Scientist: The target is the ssDNA binding protein from Wphvirus, with this sequence: MLQIVDNENNEGTLTITDAGDRLKFKVSDNNTDEQYSIKLGYKKLKKLSDKLTAFLNADESDIEDGTSIIIEKKTKFLEVEISYVDLGFVVGTMDGSRQGDWEVLTVQHHHIESIVKEIDDKLISLEEDLLNV

The starting design is a 64-residue minibinder: METVRRQAYRLLKRLKRQAKAGADADDVRRQFDAFIRRVSGDSSERRLAYIRRLFLQLVMPYYQ

This is the structural model for those sequences.
Amino acid sequence: MLQIVDNENNEGTLTITDAGDRLKFKVSDNNTDEQYSIKLGYKKLKKLSDKLTAFLNADESDIEDGTSIIIEKKTKFLEVEISYVDLGFVVGTMDGSRQGDWEVLTVQHHHIESIVKEIDDKLISLEEDLLNV
Amino acid sequence: METVRRQAYRLLKRLKRQAKAGADADDVRRQFDAFIRRVSGDSSERRLAYIRRLFLQLVMPYYQ
């Protein structure tokens, strides 16, 4: 489990937990206790890890504001809004093709290293399960 | 130090709550426009355009 808390600005929490063959991402508002979560399996975790790793390795001059990673499922979405200074992790609901309700946590560059490690540890575990057939 | 992005997300959360409570769309837009004016001296046009996109993507759907 990884937990990132911001009590000063967005007043939110990002929680990443194991969910069987998936990893669960939850964003909560610390004041209202509103929260939204999404479970990502191997394919989407790999996509997310690859894109966040590219962000970590990018030079500051190569990062353009307005870049986003969008993962949509039937009833849930995850959006990561990228800037060199920080990232916005948004998790929310989908109503057809329209975004519903959401919560956000802004994380710092150094938090992304921990997030990528959590995802990659899960990816390794999933890959090992495939080999132990 | 709080970045303009962190200030923007804090505002967007407040405006989301207002929209969910039935606030008039023009009132919500005026608050957002006031924020843009406050931070315009400290932000590039690219960053301002990006923050406007966030407003359109994260708040205005409550009115559609």

How does it sit?

Colleague: Every structure and binding outcome here is a computed prediction, not an experimental measurement. The binder lays its first and third helices across the target's acidic strands and loops. On helix 1, R5 pairs with target D86, K13 with target D29 and E103, and K20 with target E34 and D101. Binder K16 and, from helix 3, L58 rest against target W102.

Scientist: Is L12->I/K20->T/L54->V predicted to be stronger, weaker or unchanged?

Colleague: Much weaker, with no reliable pose. Binder L12 and L54 only graze the target, whereas K20 forms salt bridges that threonine cannot. The lost charge is a plausible cause, though this mutant doesn't isolate it.

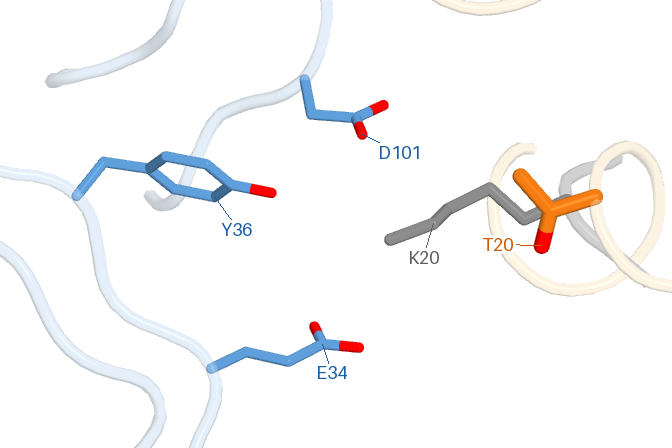
Binder K20->T near target E34, Y36 and D101, with the old side chain gray, the new one orange and target residues blue. Here and below, any dashes link polar atoms that lie close in one sampled model; the text goes by what most predictions agree on, which may be fewer bonds.

Scientist: Is E2->Q/R10->Y/Y62->A expected to increase affinity?

Colleague: No, a decrease is expected, and the placement becomes uncertain. Binder E2 and R10 have little contact to lose, but Y62 hydrogen-bonds to target D101 and W102. Alanine removes its ring and hydroxyl, which may explain the decline.

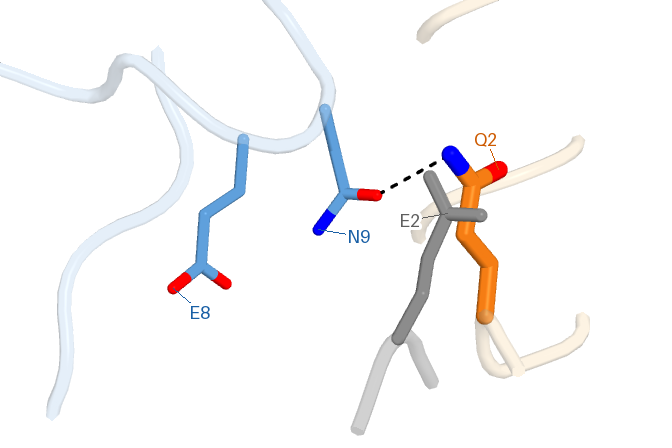
Binder E2->Q beside target E8 and N9.

Scientist: What's the predicted binding outcome of R6->T/K13->N/L58->H?

Colleague: A large reduction, without a dependable pose. Binder R6 and K13 give up the charges that pair with target D6, D29 and E103, while a more polar histidine replaces the leucine against target W102. Any of these could contribute.

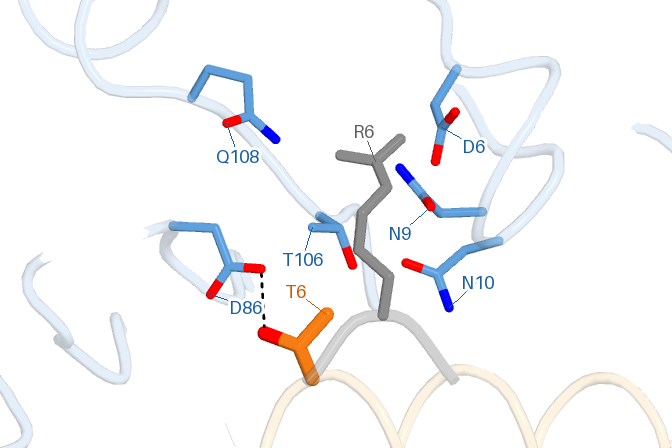
Binder R6->T near target D6, N9 and T106.

Scientist: Does E2->P/K16->Q/L58->P compromise predicted binding relative to the baseline?

Colleague: Yes, severely, and no convincing complex emerges. Binder K16 bridges target E34 and E103, an attraction neutral glutamine would weaken. Proline at binder position 58 lacks a backbone NH and may distort helix 3 where it meets target W102.

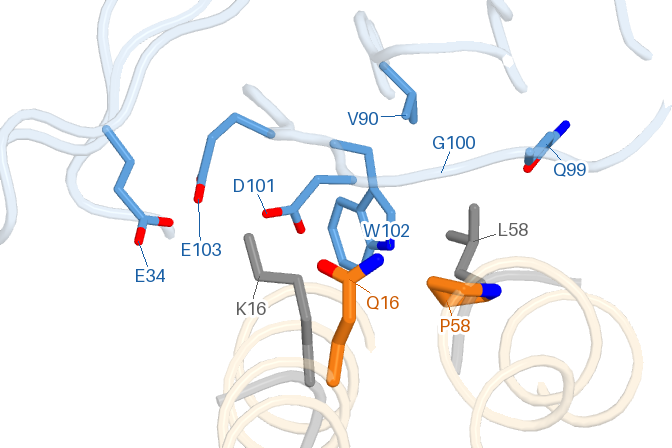
Binder K16->Q/L58->P, laid onto the earlier pose, near target E34, W102 and E103.

Scientist: How would you sort R5->Y: stronger, weaker or no change?

Colleague: Essentially no predicted change, so the baseline stays. Tyrosine loses the salt bridge to target D86 but still touches target S83 and hydrogen-bonds to target D65. Binder R6 picks up the D86 pairing, which may compensate.

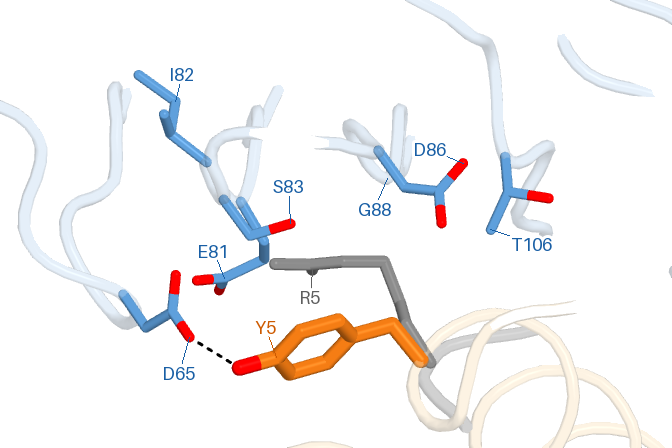
Binder R5->Y among target D65, S83 and D86.

Scientist: Should we expect higher affinity from K13->Y/K16->Y/Y50->H?

Colleague: No, a steep drop is expected, with the pose unresolved. Bulky neutral rings replace lysines facing target D29, E34 and E103, probably a poor match for that acidic patch. Binder Y50's hydrogen bond to target E81 is also at risk.

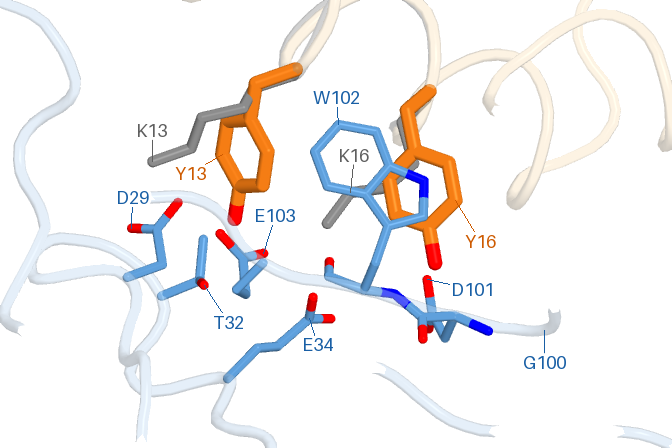
Binder K13->Y/K16->Y, laid onto the earlier pose, near target D29, E34 and E103.

Scientist: What happens to modelled binding with K16->E/Y50->F/L58->R?

Colleague: It falls, and the binder has no settled position. Glutamate would face target E34 and E103 with a like charge, phenylalanine lacks the hydroxyl for target E81, and arginine replaces a hydrophobic partner of target W102. Their effects can't be separated.

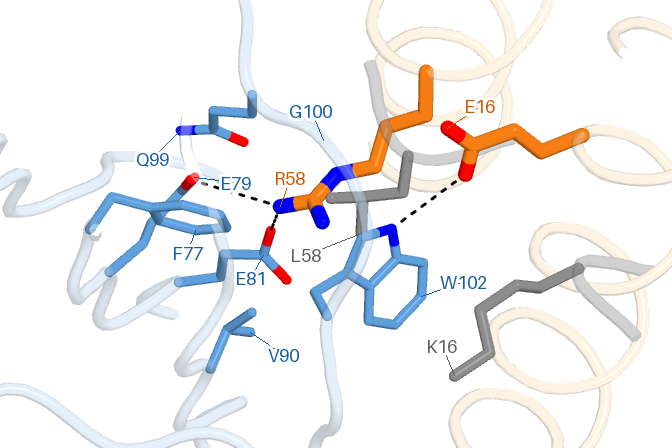
Binder L58->R and K16->E, shown with target E79, V90 and W102.

Scientist: Does K20->N set predicted binding back from the baseline?

Colleague: Yes, greatly. This mutation alone leaves no trustworthy pose. Asparagine is shorter than lysine and uncharged, so the likely loss is the reach and charge that engage target E34 and D101. That also fits the earlier threonine mutant.

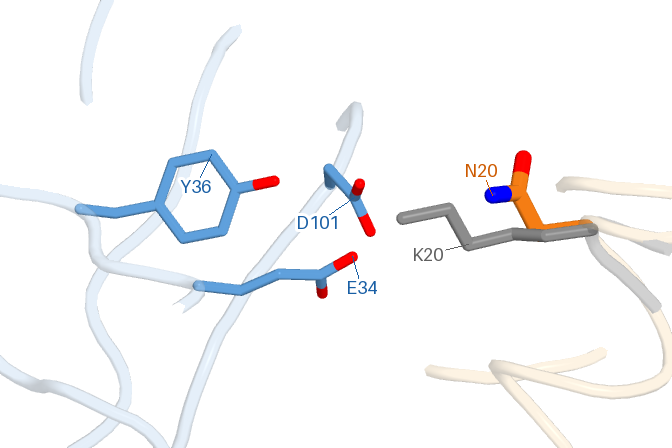
Binder K20->N, laid onto the earlier pose, near target E34, Y36 and D101.

Scientist: Where does R6->Q/K16->H/Q57->L fall: stronger, weaker or unchanged?

Colleague: Weaker in the prediction, with uncertain docking. Binder Q57 scarcely reaches the target, but R6 and K16 make salt bridges. Glutamine and a mostly neutral histidine probably substitute poorly, although no single mutation can be blamed.

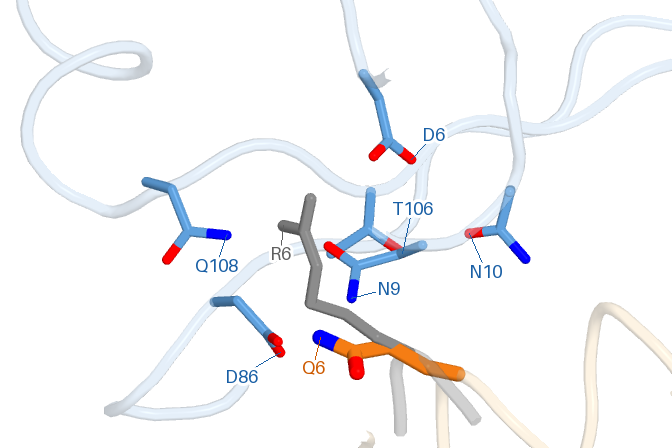
Binder R6->Q near target D6, N9 and T106.

Scientist: Is R46->G expected to raise affinity?

Colleague: Yes, an increase is expected, and this becomes the baseline. The arginine on helix 3 lies against target E64, whereas glycine just brushes target D65 and G66. Elsewhere, binder R5 gains packing on target L87, G88 and T106, while binder K20 loses its bridge to target E34. Removing bulk may let the binder settle differently.

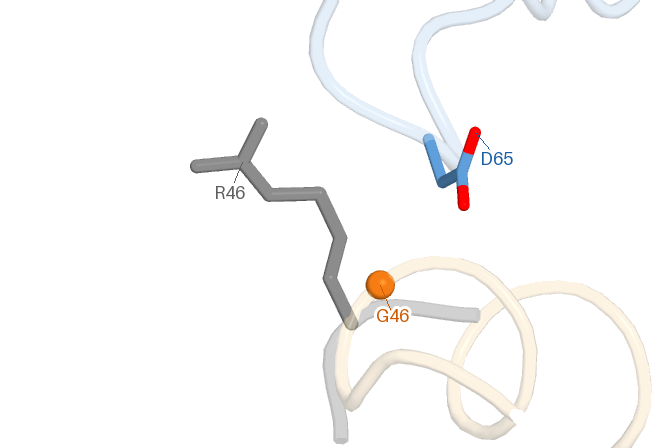
Binder R46->G near target D65, with the old binder laid onto the new pose.

Scientist: What's the computed effect of A34->D/Q57->S/P61->A on binding?

Colleague: An improvement, and all three are carried forward. Binder S57 hydrogen-bonds to the backbone of target Q99 and meets target G100, where glutamine made little contact. Binder A61 gains contact with target D101, perhaps because removing proline relaxes the helix. Binder D34, on helix 2, has no steady partner. Binder L12 now packs against target W102, and K20 regains target E34. Which mutation matters most is unclear.

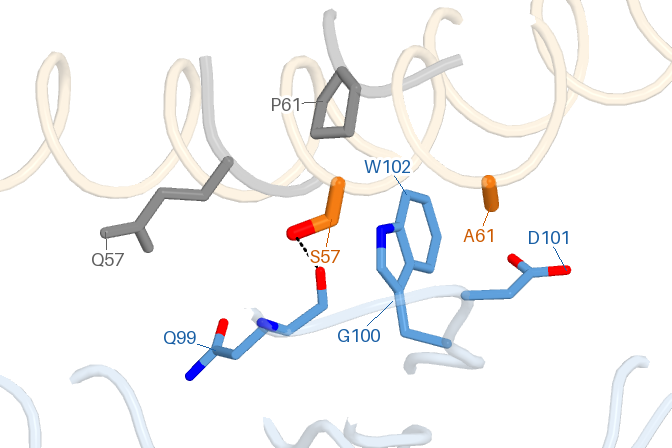
Binder Q57->S/P61->A beside target Q99, G100 and D101.

Scientist: Does R53->H compromise predicted binding against this baseline?

Colleague: Yes, it does. The arginine on helix 3 forms a salt bridge with target E79, while histidine instead hydrogen-bonds to target Q99. Binder R5 also loses contacts with target S83 and G88. A long, positive side chain seems to suit position 53.

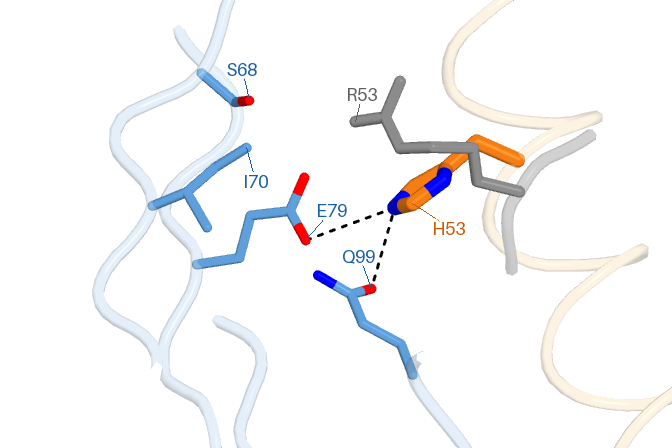
Binder R53->H near target E79 and Q99.

Scientist: Would you class L58->D as stronger, weaker or the same?

Colleague: Far weaker, as modelled, with no credible pose. Leucine covers part of target W102. Aspartate would put a negative charge against that ring on an already acidic surface, probably sacrificing packing and adding repulsion.

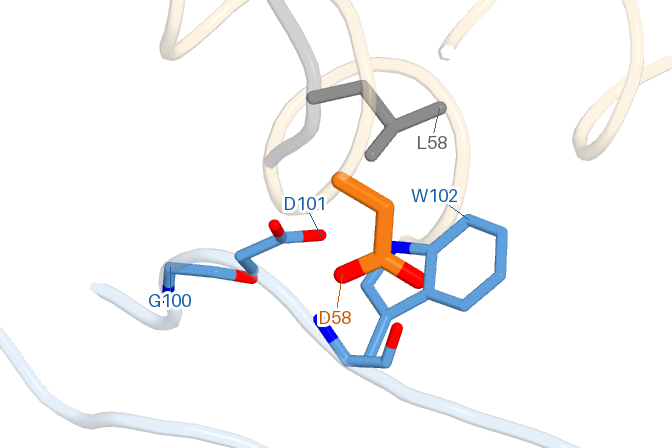
Binder L58->D, laid onto the earlier pose, beside target G100, D101 and W102.

Scientist: Is an affinity gain expected from R6->S?

Colleague: No, little change is expected, so it isn't kept. Arginine's salt bridges to target D6 and E8 give way to a hydrogen bond with target T106 and contact with target N9. Charge appears dispensable here, at least when a small polar residue finds other partners.

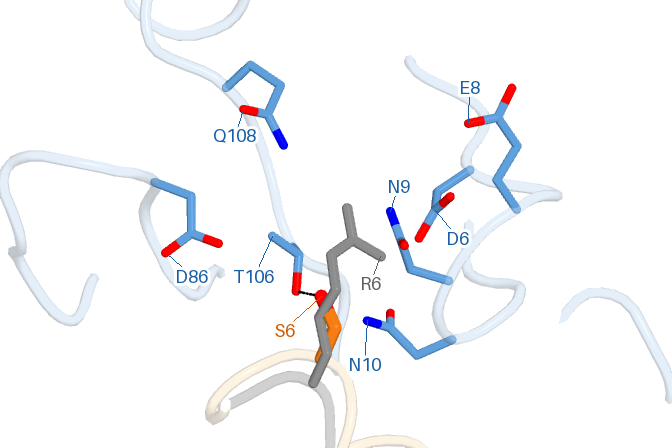
Binder R6->S among target D6, E8, N9 and T106.

Scientist: How does predicted binding respond to R6->N/R47->K/S57->R?

Colleague: It improves, making this the baseline. Binder N6 trades salt bridges for hydrogen bonds to target N9 and T106. Binder K47 keeps arginine's links to target D65, E81 and S83. Binder R57 drops serine's bond to target Q99 but pairs with target E72 and lies against target F77, G100 and W102. Arginine's charged tip and long stem plausibly suit that mix of acid and aromatics, though its contribution isn't isolated.

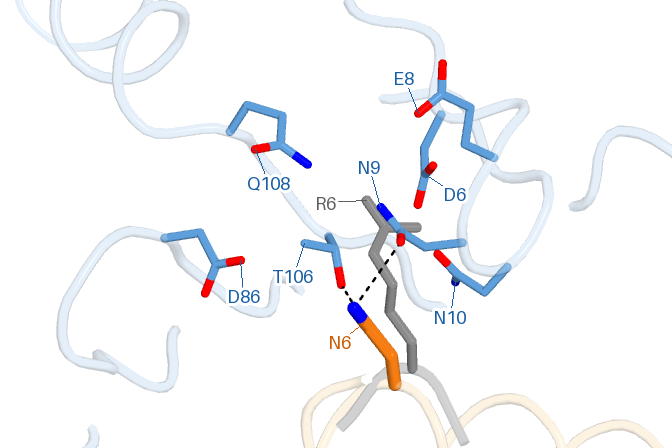
Binder R6->N near target E8, N9 and T106.

Scientist: Does L54->R/R57->F/A61->N cost any predicted binding?

Colleague: Yes, a great deal. Binder L54 nestles against target V90 and W102, whereas arginine turns to target E79 and Q99. Binder F57 loses the bridge to target E72 and shifts to target R98 and Q99. Binder N61 hydrogen-bonds nearby, but the added polar contacts apparently don't repay the lost packing and E72 pairing.

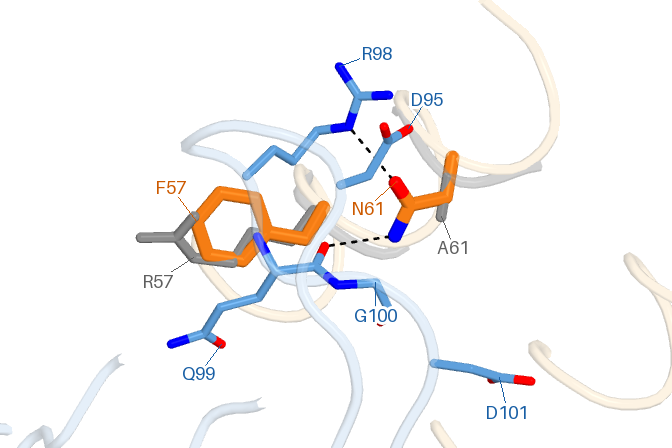
Binder A61->N and R57->F near target R98, Q99 and G100, with the old binder laid onto the new pose.

Scientist: Is N6->V/R53->G/L58->F stronger, weaker or no different?

Colleague: Much weaker, by prediction. Valine loses asparagine's hydrogen bonds to target N9 and T106. Glycine abandons binder R53's contacts with target S68, I70 and E79, and may loosen the helix. Phenylalanine, though hydrophobic, doesn't retain leucine's packing against target W102. Each could play a part.

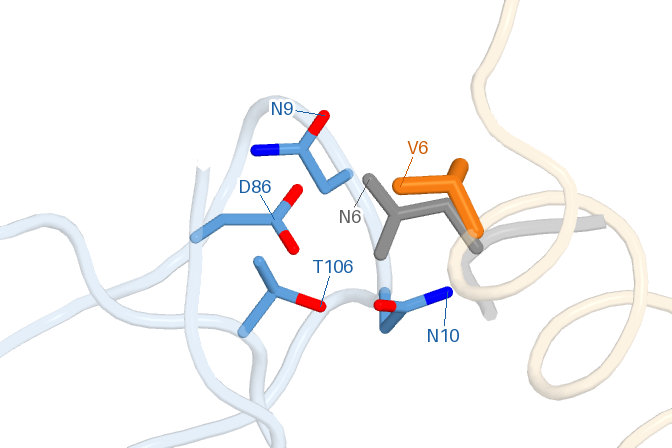
Binder N6->V near target N9, N10 and T106.

Scientist: Which design ranks best overall?

Colleague: The one carrying R6->N/A34->D/R46->G/R47->K/Q57->R/P61->A. Its predicted binding is far better than the starting design's, and its interface is modelled with confidence. Its sequence is: METVRNQAYRLLKRLKRQAKAGADADDVRRQFDDFIRRVSGDSSEGKLAYIRRLFLRLVMAYYQ

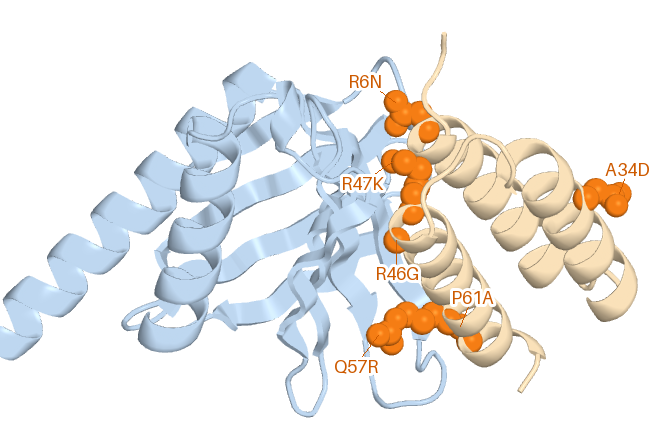
The whole final complex, with the target pale blue, the binder pale orange and side chains that differ from the start as orange spheres.

Scientist: So what does this target want from a binder?

Colleague: The predictions favor long, positive side chains around a hydrophobic center. On helix 1, binder K13, K16 and K20 meet the acidic patch of target D29, E34, D101 and E103. On helix 3, binder K47, R53 and R57 reach target D65, E81, E79 and E72. Single mutations support K20 and R53 most directly. In the center, binder L12, L54 and L58 cover target W102, with binder Y9 and Y50 lying on neighboring strands.

They also favor glycine at binder position 46 and, less certainly, alanine at 61. Position 5 tolerates tyrosine, and position 6 accepts a small polar residue, so not every salt bridge is needed. They argue against neutralizing the helix 1 lysines, shortening R53, or putting charge in place of the leucines against target W102, most clearly aspartate at binder position 58.